# Shaping a minibinder for a PaaI family thioesterase

A phenylalanine on a helix of the target, a PaaI family thioesterase from Alphaproteobacteria, marks a hydrophobic surface bordered by a strand and loops.

Target sequence: MKHLGVEIADIRPGYCELHLPYKKELDQHHGYFHGGVIGSLADVSGGFAGFSLLPEGKAMLTVEYKLNIIAPGEGDYLKGVGRVVKAGHTLTVTEIDVFGVSGGKEVQCATAIQTLMCVDS

Starting 90-residue minibinder: MKVRLSREELERTFKNPEAFFINKAFRVVEEVSEDPEFREEVERIEREEKDVERKLERLIEAVSELQDSERGRYVYLSLRAILNIYRALQ

Modelled complex:
Amino acid sequence: MKHLGVEIADIRPGYCELHLPYKKELDQHHGYFHGGVIGSLADVSGGFAGFSLLPEGKAMLTVEYKLNIIAPGEGDYLKGVGRVVKAGHTLTVTEIDVFGVSGGKEVQCATAIQTLMCVDS
Amino acid sequence: MKVRLSREELERTFKNPEAFFINKAFRVVEEVSEDPEFREEVERIEREEKDVERKLERLIEAVSELQDSERGRYVYLSLRAILNIYRALQ
């Protein structure tokens, strides 16, 4: 069954921090998270940061994001941090950093910039 | 690179952390106002309202009158952020 176990660590206006504990089914090679998992965590972290600022009756769709994986994703969990850079009327830009975390030590494994479009829900 | 998980699939696998949303919301409203009537209303909401979404809505309503201060506005926006994410996970 699909149990990723994503956990919300913090929510603030224009900010979202998510944790994704390591699980064998998320592994590409022993100990490293699959690149697709890193990308999905980035997408949701940035998306929730943008969604945190939405007026009632609206939603957001990802228009695009560019992901750069800059180190192996490894650790007891991944930490995705999304922050709103600019909340425009139609378009919202977010930035995301993803870290592998072990024993309190954080090593950045990815960075992204994301564009979201505000739509009626 | 082929993405193995859609955003929608990832969202569906979140644990439903009702305790996180409730605890975060009440912590954010802590000390926003010393008015005894406001404090009583917050305590009543915590005690009597059982539905998480409705708790958040009532807290937002209670804080809505406090938005003329910087602290009150920040607390209002924080509660809106919490509610928006809670709804997205339902």
């Amino acid at each position: 069954m699909k149990h990723l176990g994503v956990e919300i660590a913090d929510i603030r206006p224009g900010y979202c921090e998510l944790h994704l504990p390591y699980k064998k089914e998320l592994d590409q090679h022993h100990g490293y998270f699959h690149g697709g998992v890193i990308g999905s965590l980035a997408d949701v972290s940035g998306g929730f940061a943008g969604f945190s600022l939405l007026p009632e009756g609206k939603a957001m769709l990802t228009v695009e994001y560019k992901l750069n994986i800059i180190a192996p994703g490894e650790g007891d969990y991944l930490k995705g941090v999304g922050r709103v850079v600019k909340a425009g009327h139609t378009l919202t830009v977010t930035e995301i950093d993803v870290f592998g975390v072990s024993g309190g030590k954080e090593v950045q494994c990815a960075t992204a910039i994301q564009t979201l479009m505000c739509v009626d829900s | 690179m082929k993405v193995r998980l859609s955003r929608e699939e990832l969202e569906r696998t979140f644990k439903n952390p009702e305790a996180f949303f409730i605890n975060k919301a009440f912590r954010v409203v802590e000390e926003v106002s010393e008015d005894p009537e406001f404090r009583e209303e917050v305590e009543r909401i915590e005690r009597e309202e059982k539905d998480v979404e409705r708790k958040l809505e009532r807290l937002i309503e209670a804080v809505s009158e406090l938005q003329d201060s910087e602290r009150g506005r920040y607390v209002y926006l924080s509660l809106r952020a919490i509610l928006n994410i809670y709804r997205a996970l339902q």

All structures and outcomes here are computed, and none has been checked by experiment. Each variant makes its changes in the incumbent, the best binder so far, and they carry forward only if it takes the incumbent's place.

## The polar contacts

Problem: Would R80I/N84Q be considered affinity-maturing?

Solution: No, it greatly erodes predicted affinity. In binder helix 5, R80 forms a salt bridge with target E56, and N84 hydrogen-bonds to the backbone of target F51, S52 and L54. The variant has no reliable pose, perhaps because isoleucine lacks the charge and glutamine's longer reach misplaces the amide.

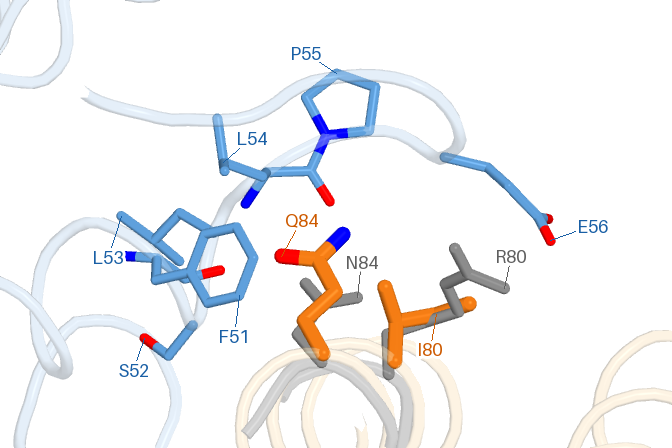
R80I/N84Q near target F51, S52, L54 and E56, with old side chains gray, new ones orange and target residues blue. The close-ups each come from a single predicted structure, whose polar contacts are dashed; the discussion ignores those that don't recur across predictions.

Problem: Does R7Y/K24F reduce the binder's affinity?

Solution: Yes, it reduces modelled affinity. In helix 1, R7 pairs with target D43 and touches V44 and G47, whereas tyrosine finds no lasting partner. In helix 2, K24F trades a salt bridge with target D10 for packing against I8, D10 and I11. The pose shifts, and aromatic packing apparently fails to repay the losses.

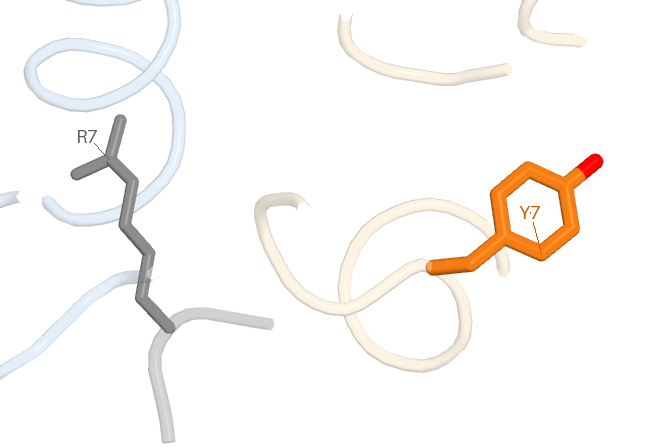
R7Y, with no target residue near enough to draw.

Problem: Should I expect E11Q/R87K to leave binding intact, or change it?

Solution: Expect it to stay roughly intact. Binder position 11 leaves target F48, position 87 loses its salt bridge to target E56, and binder R7 loses its own to target D43. These contacts seem dispensable.

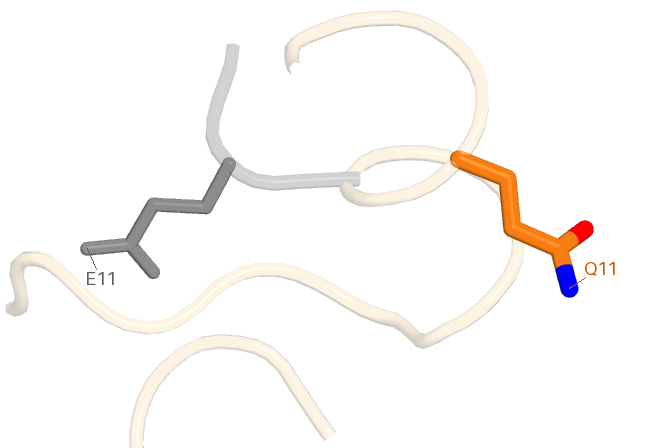
E11Q, with no target residue in drawing range.

## The target's strand and neighboring helix

Problem: What would you expect F20Y/A81S to do to binding strength, if anything?

Solution: Probably weaken it greatly, by prediction. F20, in helix 2, lies along target I8 through I11; tyrosine keeps only I8 and I11, hydrogen-bonding to the latter's backbone. In helix 5, A81S adds a hydrogen bond to the backbone of target S52. Yet the pose shifts, suggesting that the new hydroxyls fit only at a cost elsewhere.

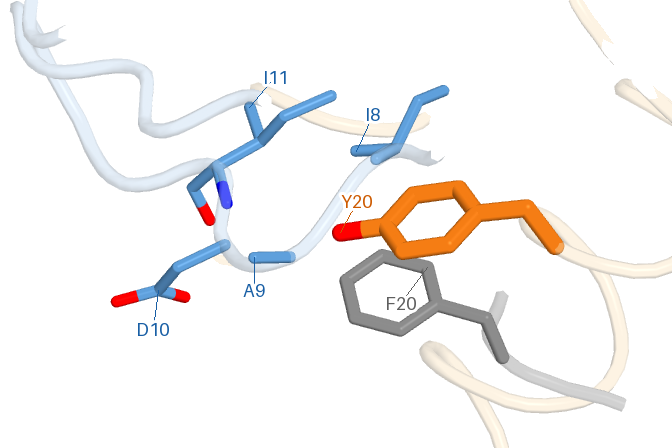
F20Y beside target I8, A9, D10 and I11.

Problem: Would F20Y/I82A count as affinity-maturing?

Solution: No, computed affinity erodes sharply, and no dependable pose emerges. Binder I82 only grazes target I11, while F20 covers the strand. A second setback with tyrosine casts suspicion on its hydroxyl, although trimming I82 could also unsettle the binder's own packing.

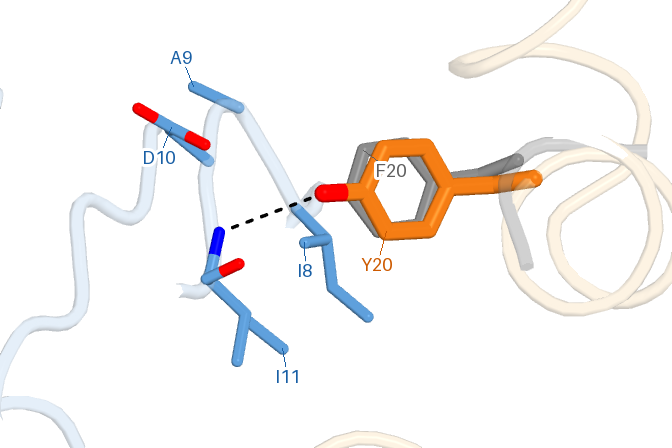
F20Y along the target strand from I8 to I11.

Problem: Does T13V/I85L reduce affinity for the target?

Solution: Yes, predicted affinity falls steeply. T13, in helix 1, touches target K2 and L4, while I85, in helix 5, nestles among target I11, F48 and F51. The variant cannot be placed with confidence. Both changes roughly preserve size, so the lost hydroxyl or the altered branching may matter.

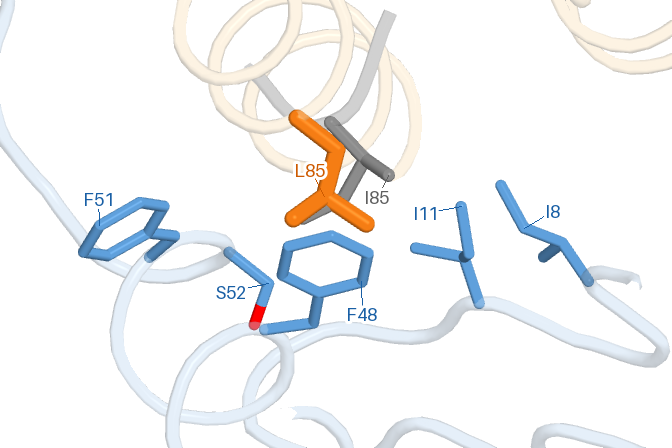
I85L among target I8, I11, F48, F51 and S52.

Problem: Should I expect R7N/I85L to preserve binding, or alter it?

Solution: Expect it to become much worse. Asparagine, shorter and neutral, loses binder R7's contacts with target D43, V44 and G47. Binder L85 retains target I11 and F48 but misses F51, and the pose moves. Leucine may fill this hollow less well than isoleucine.

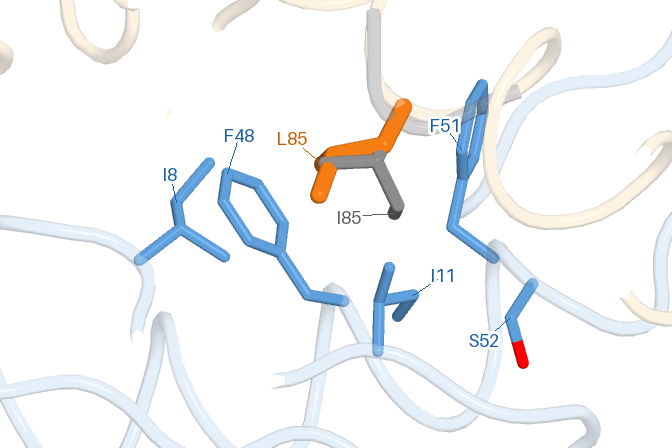
I85L with target I11, F48 and F51.

Problem: What would you expect N84E/L89F to do to binding?

Solution: Probably weaken it severely, according to the prediction, which yields no trustworthy pose. Glutamate cannot donate the hydrogen bonds that binder N84 offers the target backbone, and target E56 could repel it. Phenylalanine might also crowd target F48, where binder L89 rests.

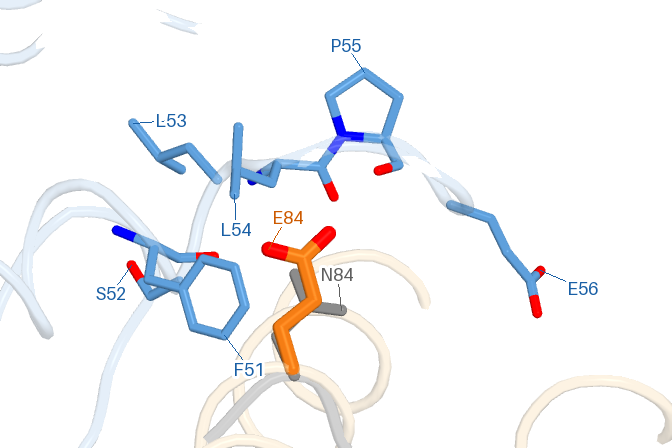
N84E near target residues F51 through E56.

Problem: Would A81L/I85L mature affinity?

Solution: No, modelled affinity erodes badly and the pose becomes uncertain. Binder A81 sits against target S52, where leucine may be too bulky. However, I85L again reshapes the side chain facing target I11, F48 and F51, so the blame cannot be divided.

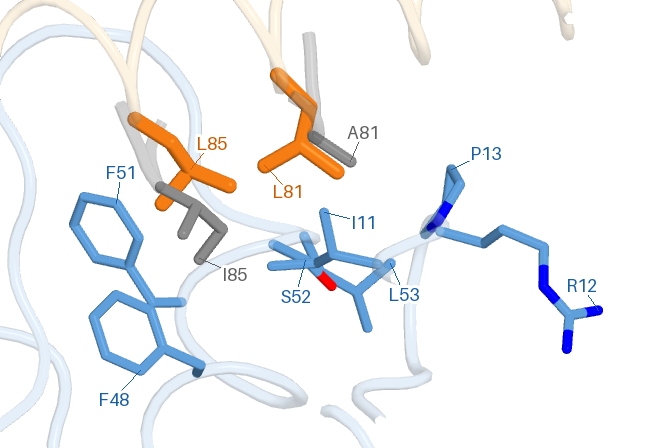
A81L/I85L near target I11, P13, F48, F51 and S52.

## The target's N-terminal loop and adjoining surface

Problem: Does L10Y/A81K lower the binder's affinity?

Solution: Yes, the predicted drop is large, with no credible pose. L10, in helix 1, fits against target L4, V6, S40 and V44. Tyrosine enlarges that side chain, while lysine brings length and charge to the spot where binder A81 meets target S52.

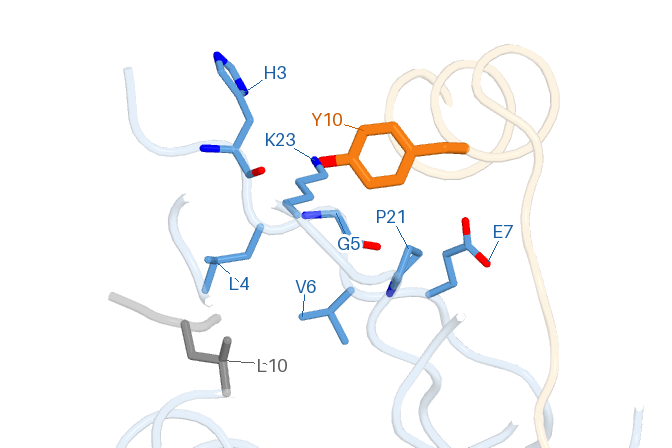
L10Y near target H3, L4, G5, V6 and E7.

Problem: Should I expect R4Q/L10Y to leave binding as it is?

Solution: Yes, computed binding stays about level. Binder loop residue R4 merely brushes target H34; in the shifted pose, neither new side chain holds a steady contact. Tolerance of L10Y here points toward A81K as the previous variant's likelier trouble.

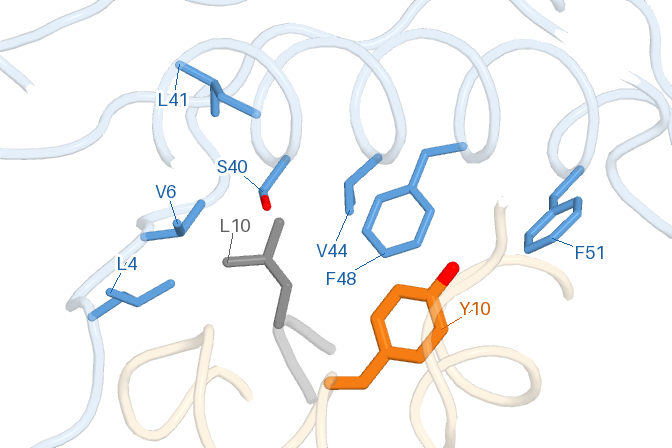
L10Y with target L4, V6, S40 and V44.

Problem: What, if anything, would F21Y/I85L do to binding strength?

Solution: It is expected to weaken it greatly, leaving no convincing pose. F21, in helix 2, lies against target I8 and I11, nonpolar partners with little to offer a hydroxyl. Every variant containing I85L has also fared poorly, though that change never appears alone.

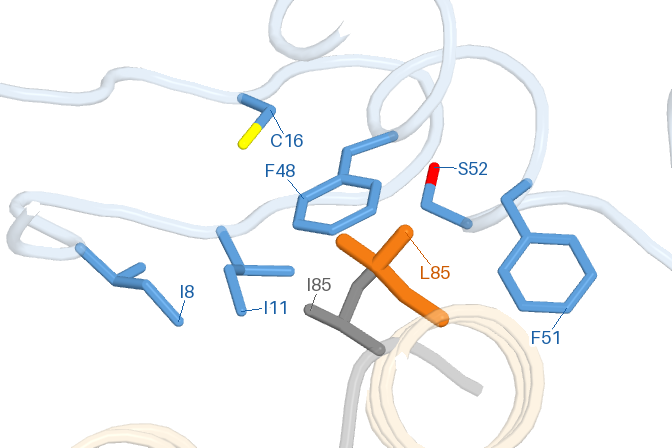
I85L near target I8, I11, C16, F48 and F51.

Problem: Would K2R/T13M be considered affinity-maturing?

Solution: Yes, it matures predicted affinity and becomes the incumbent. Where binder T13 touched target K2 and L4, methionine reaches L4, V6, S40 and V44, and its backbone hydrogen-bonds to target G5 and V6. The pose shifts: binder E11 and R12 gain backbone hydrogen bonds to target H3 and L4, while binder L5's contacts and R7's salt bridge disappear. Binder R2 only skims target T62 and V63, so methionine's flexible, hydrophobic reach is the likelier, though unproven, explanation.

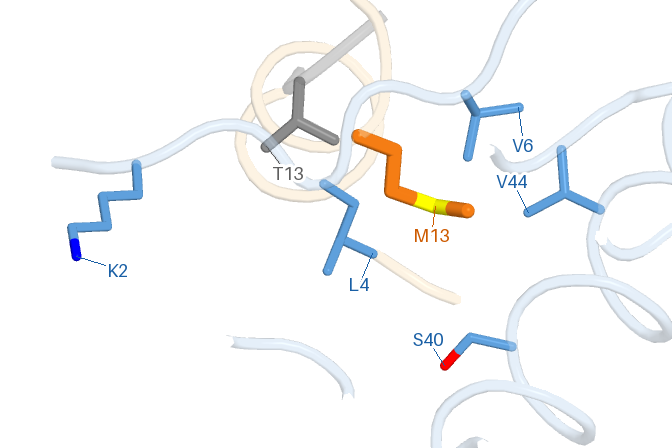
T13M among target K2, L4, V6, S40 and V44.

## The binder's ends and flanking helices

Problem: Does M1R/R80Y reduce affinity relative to the new incumbent?

Solution: Yes, modelled affinity drops far. Binder position 1 makes only glancing contact near target T62 either way, while R80Y removes the salt bridge to target E56. Despite some new contacts elsewhere, binder F14 also loses target I8 and L18. Both replacements of R80 are consistent with its charge mattering.

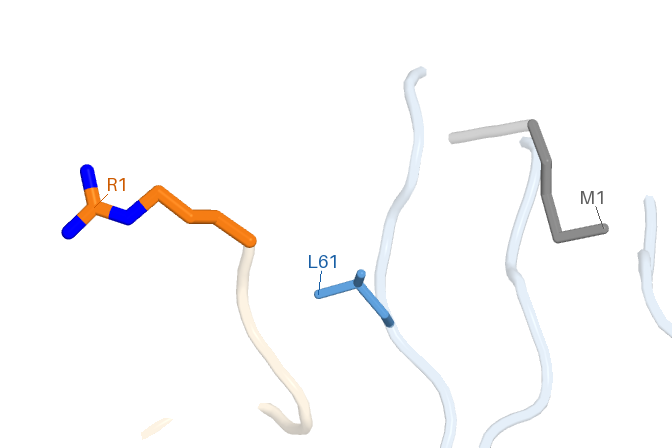
M1R beside target L61.

Problem: Should I expect Y74F/L89Y to leave binding intact, or change it?

Solution: Expect a large change for the worse. In helix 5, position 74 loses target P13. Binder Y89 keeps target F48, adds K2 and I8, and hydrogen-bonds to V6's backbone. The pose moves, however, and helix 1 loses contacts with target H3 and L4, possibly because tyrosine competes for that loop.

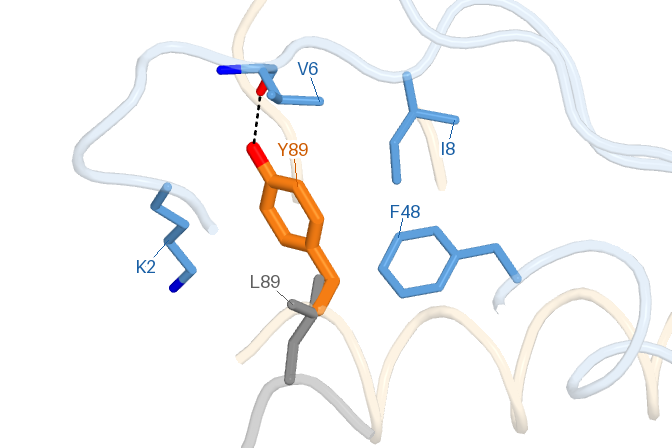
L89Y among target K2, V6, I8 and F48.

Problem: What would you expect R12K/I82V to do to binding?

Solution: Probably nothing: the prediction is about level, and the incumbent stays. Binder position 12 loses its packing against target M1 but keeps the backbone hydrogen bond to target L4, which needs no particular side chain. Binder position 82 still only grazes target I11.

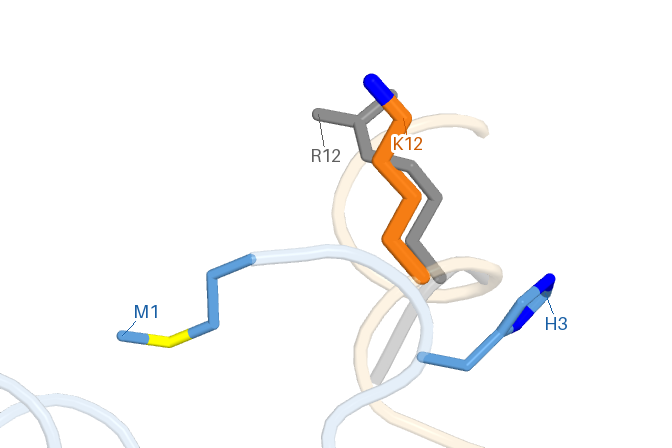
R12K near target M1 and H3.

Problem: Would R2L/A81V count as affinity-maturing?

Solution: No, computed affinity erodes heavily, without a reliable pose. Binder R2 has little contact to lose, whereas A81 lies directly against target S52. Even valine may be too large there, in keeping with the other replacements of this alanine.

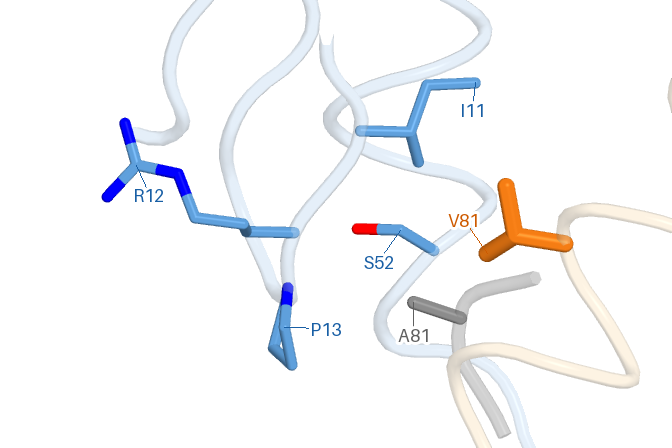
A81V near target I11, R12, P13 and S52.

Problem: Does V3F/P17Y reduce the binder's affinity?

Solution: No, it raises predicted affinity and becomes the incumbent. Binder loop position 3 goes from no lasting contact to brushing target D43 and T62. Position 17, in helix 2, skims target I8 before and after, and binder K15 gains contact with target H3. These small differences do not explain the gain.

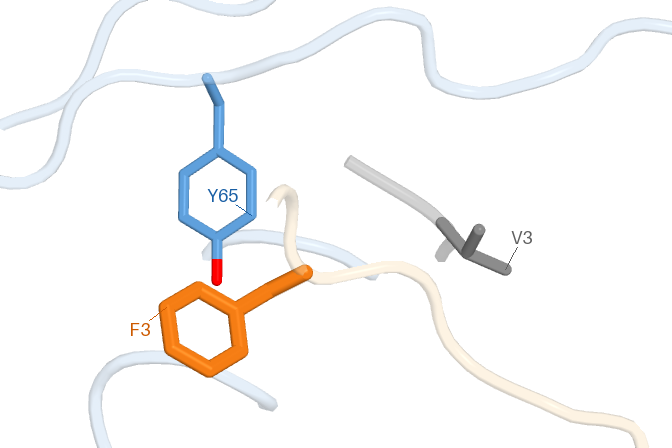
V3F beside target Y65.

## The whole interface

The best design carries K2R/V3F/T13M/P17Y. It has a confidently modelled interface and is predicted to bind far better than the start.

Final sequence: MRFRLSREELERMFKNYEAFFINKAFRVVEEVSEDPEFREEVERIEREEKDVERKLERLIEAVSELQDSERGRYVYLSLRAILNIYRALQ

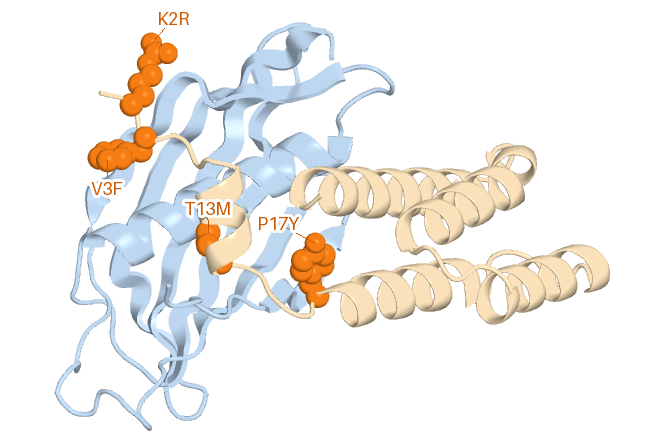
The final complex, with the target pale blue, the binder pale orange and side chains that differ from the start as orange spheres.

The predictions favor a hydrophobic center: binder F14 against target V6, I8, L18, V44 and F48, binder F20 and F21 along the strand, and binder I85 and L89 against target F48. At binder position 13, they favor a flexible nonpolar side chain reaching target V6 and V44, with backbone pairing to the N-terminal loop. Around this center, they favor a small binder A81, a short hydrogen-bond donor at N84, and positive charges at K24 and R80 facing target D10 and E56. The salt bridges of binder R7 and R87 appear optional.

Because changes come in pairs, single-position lessons remain inferences. Still, the predictions argue against enlarging binder A81 or L89, putting leucine at 85, adding hydroxyls to F20 or F21, lengthening N84, or removing R80's charge.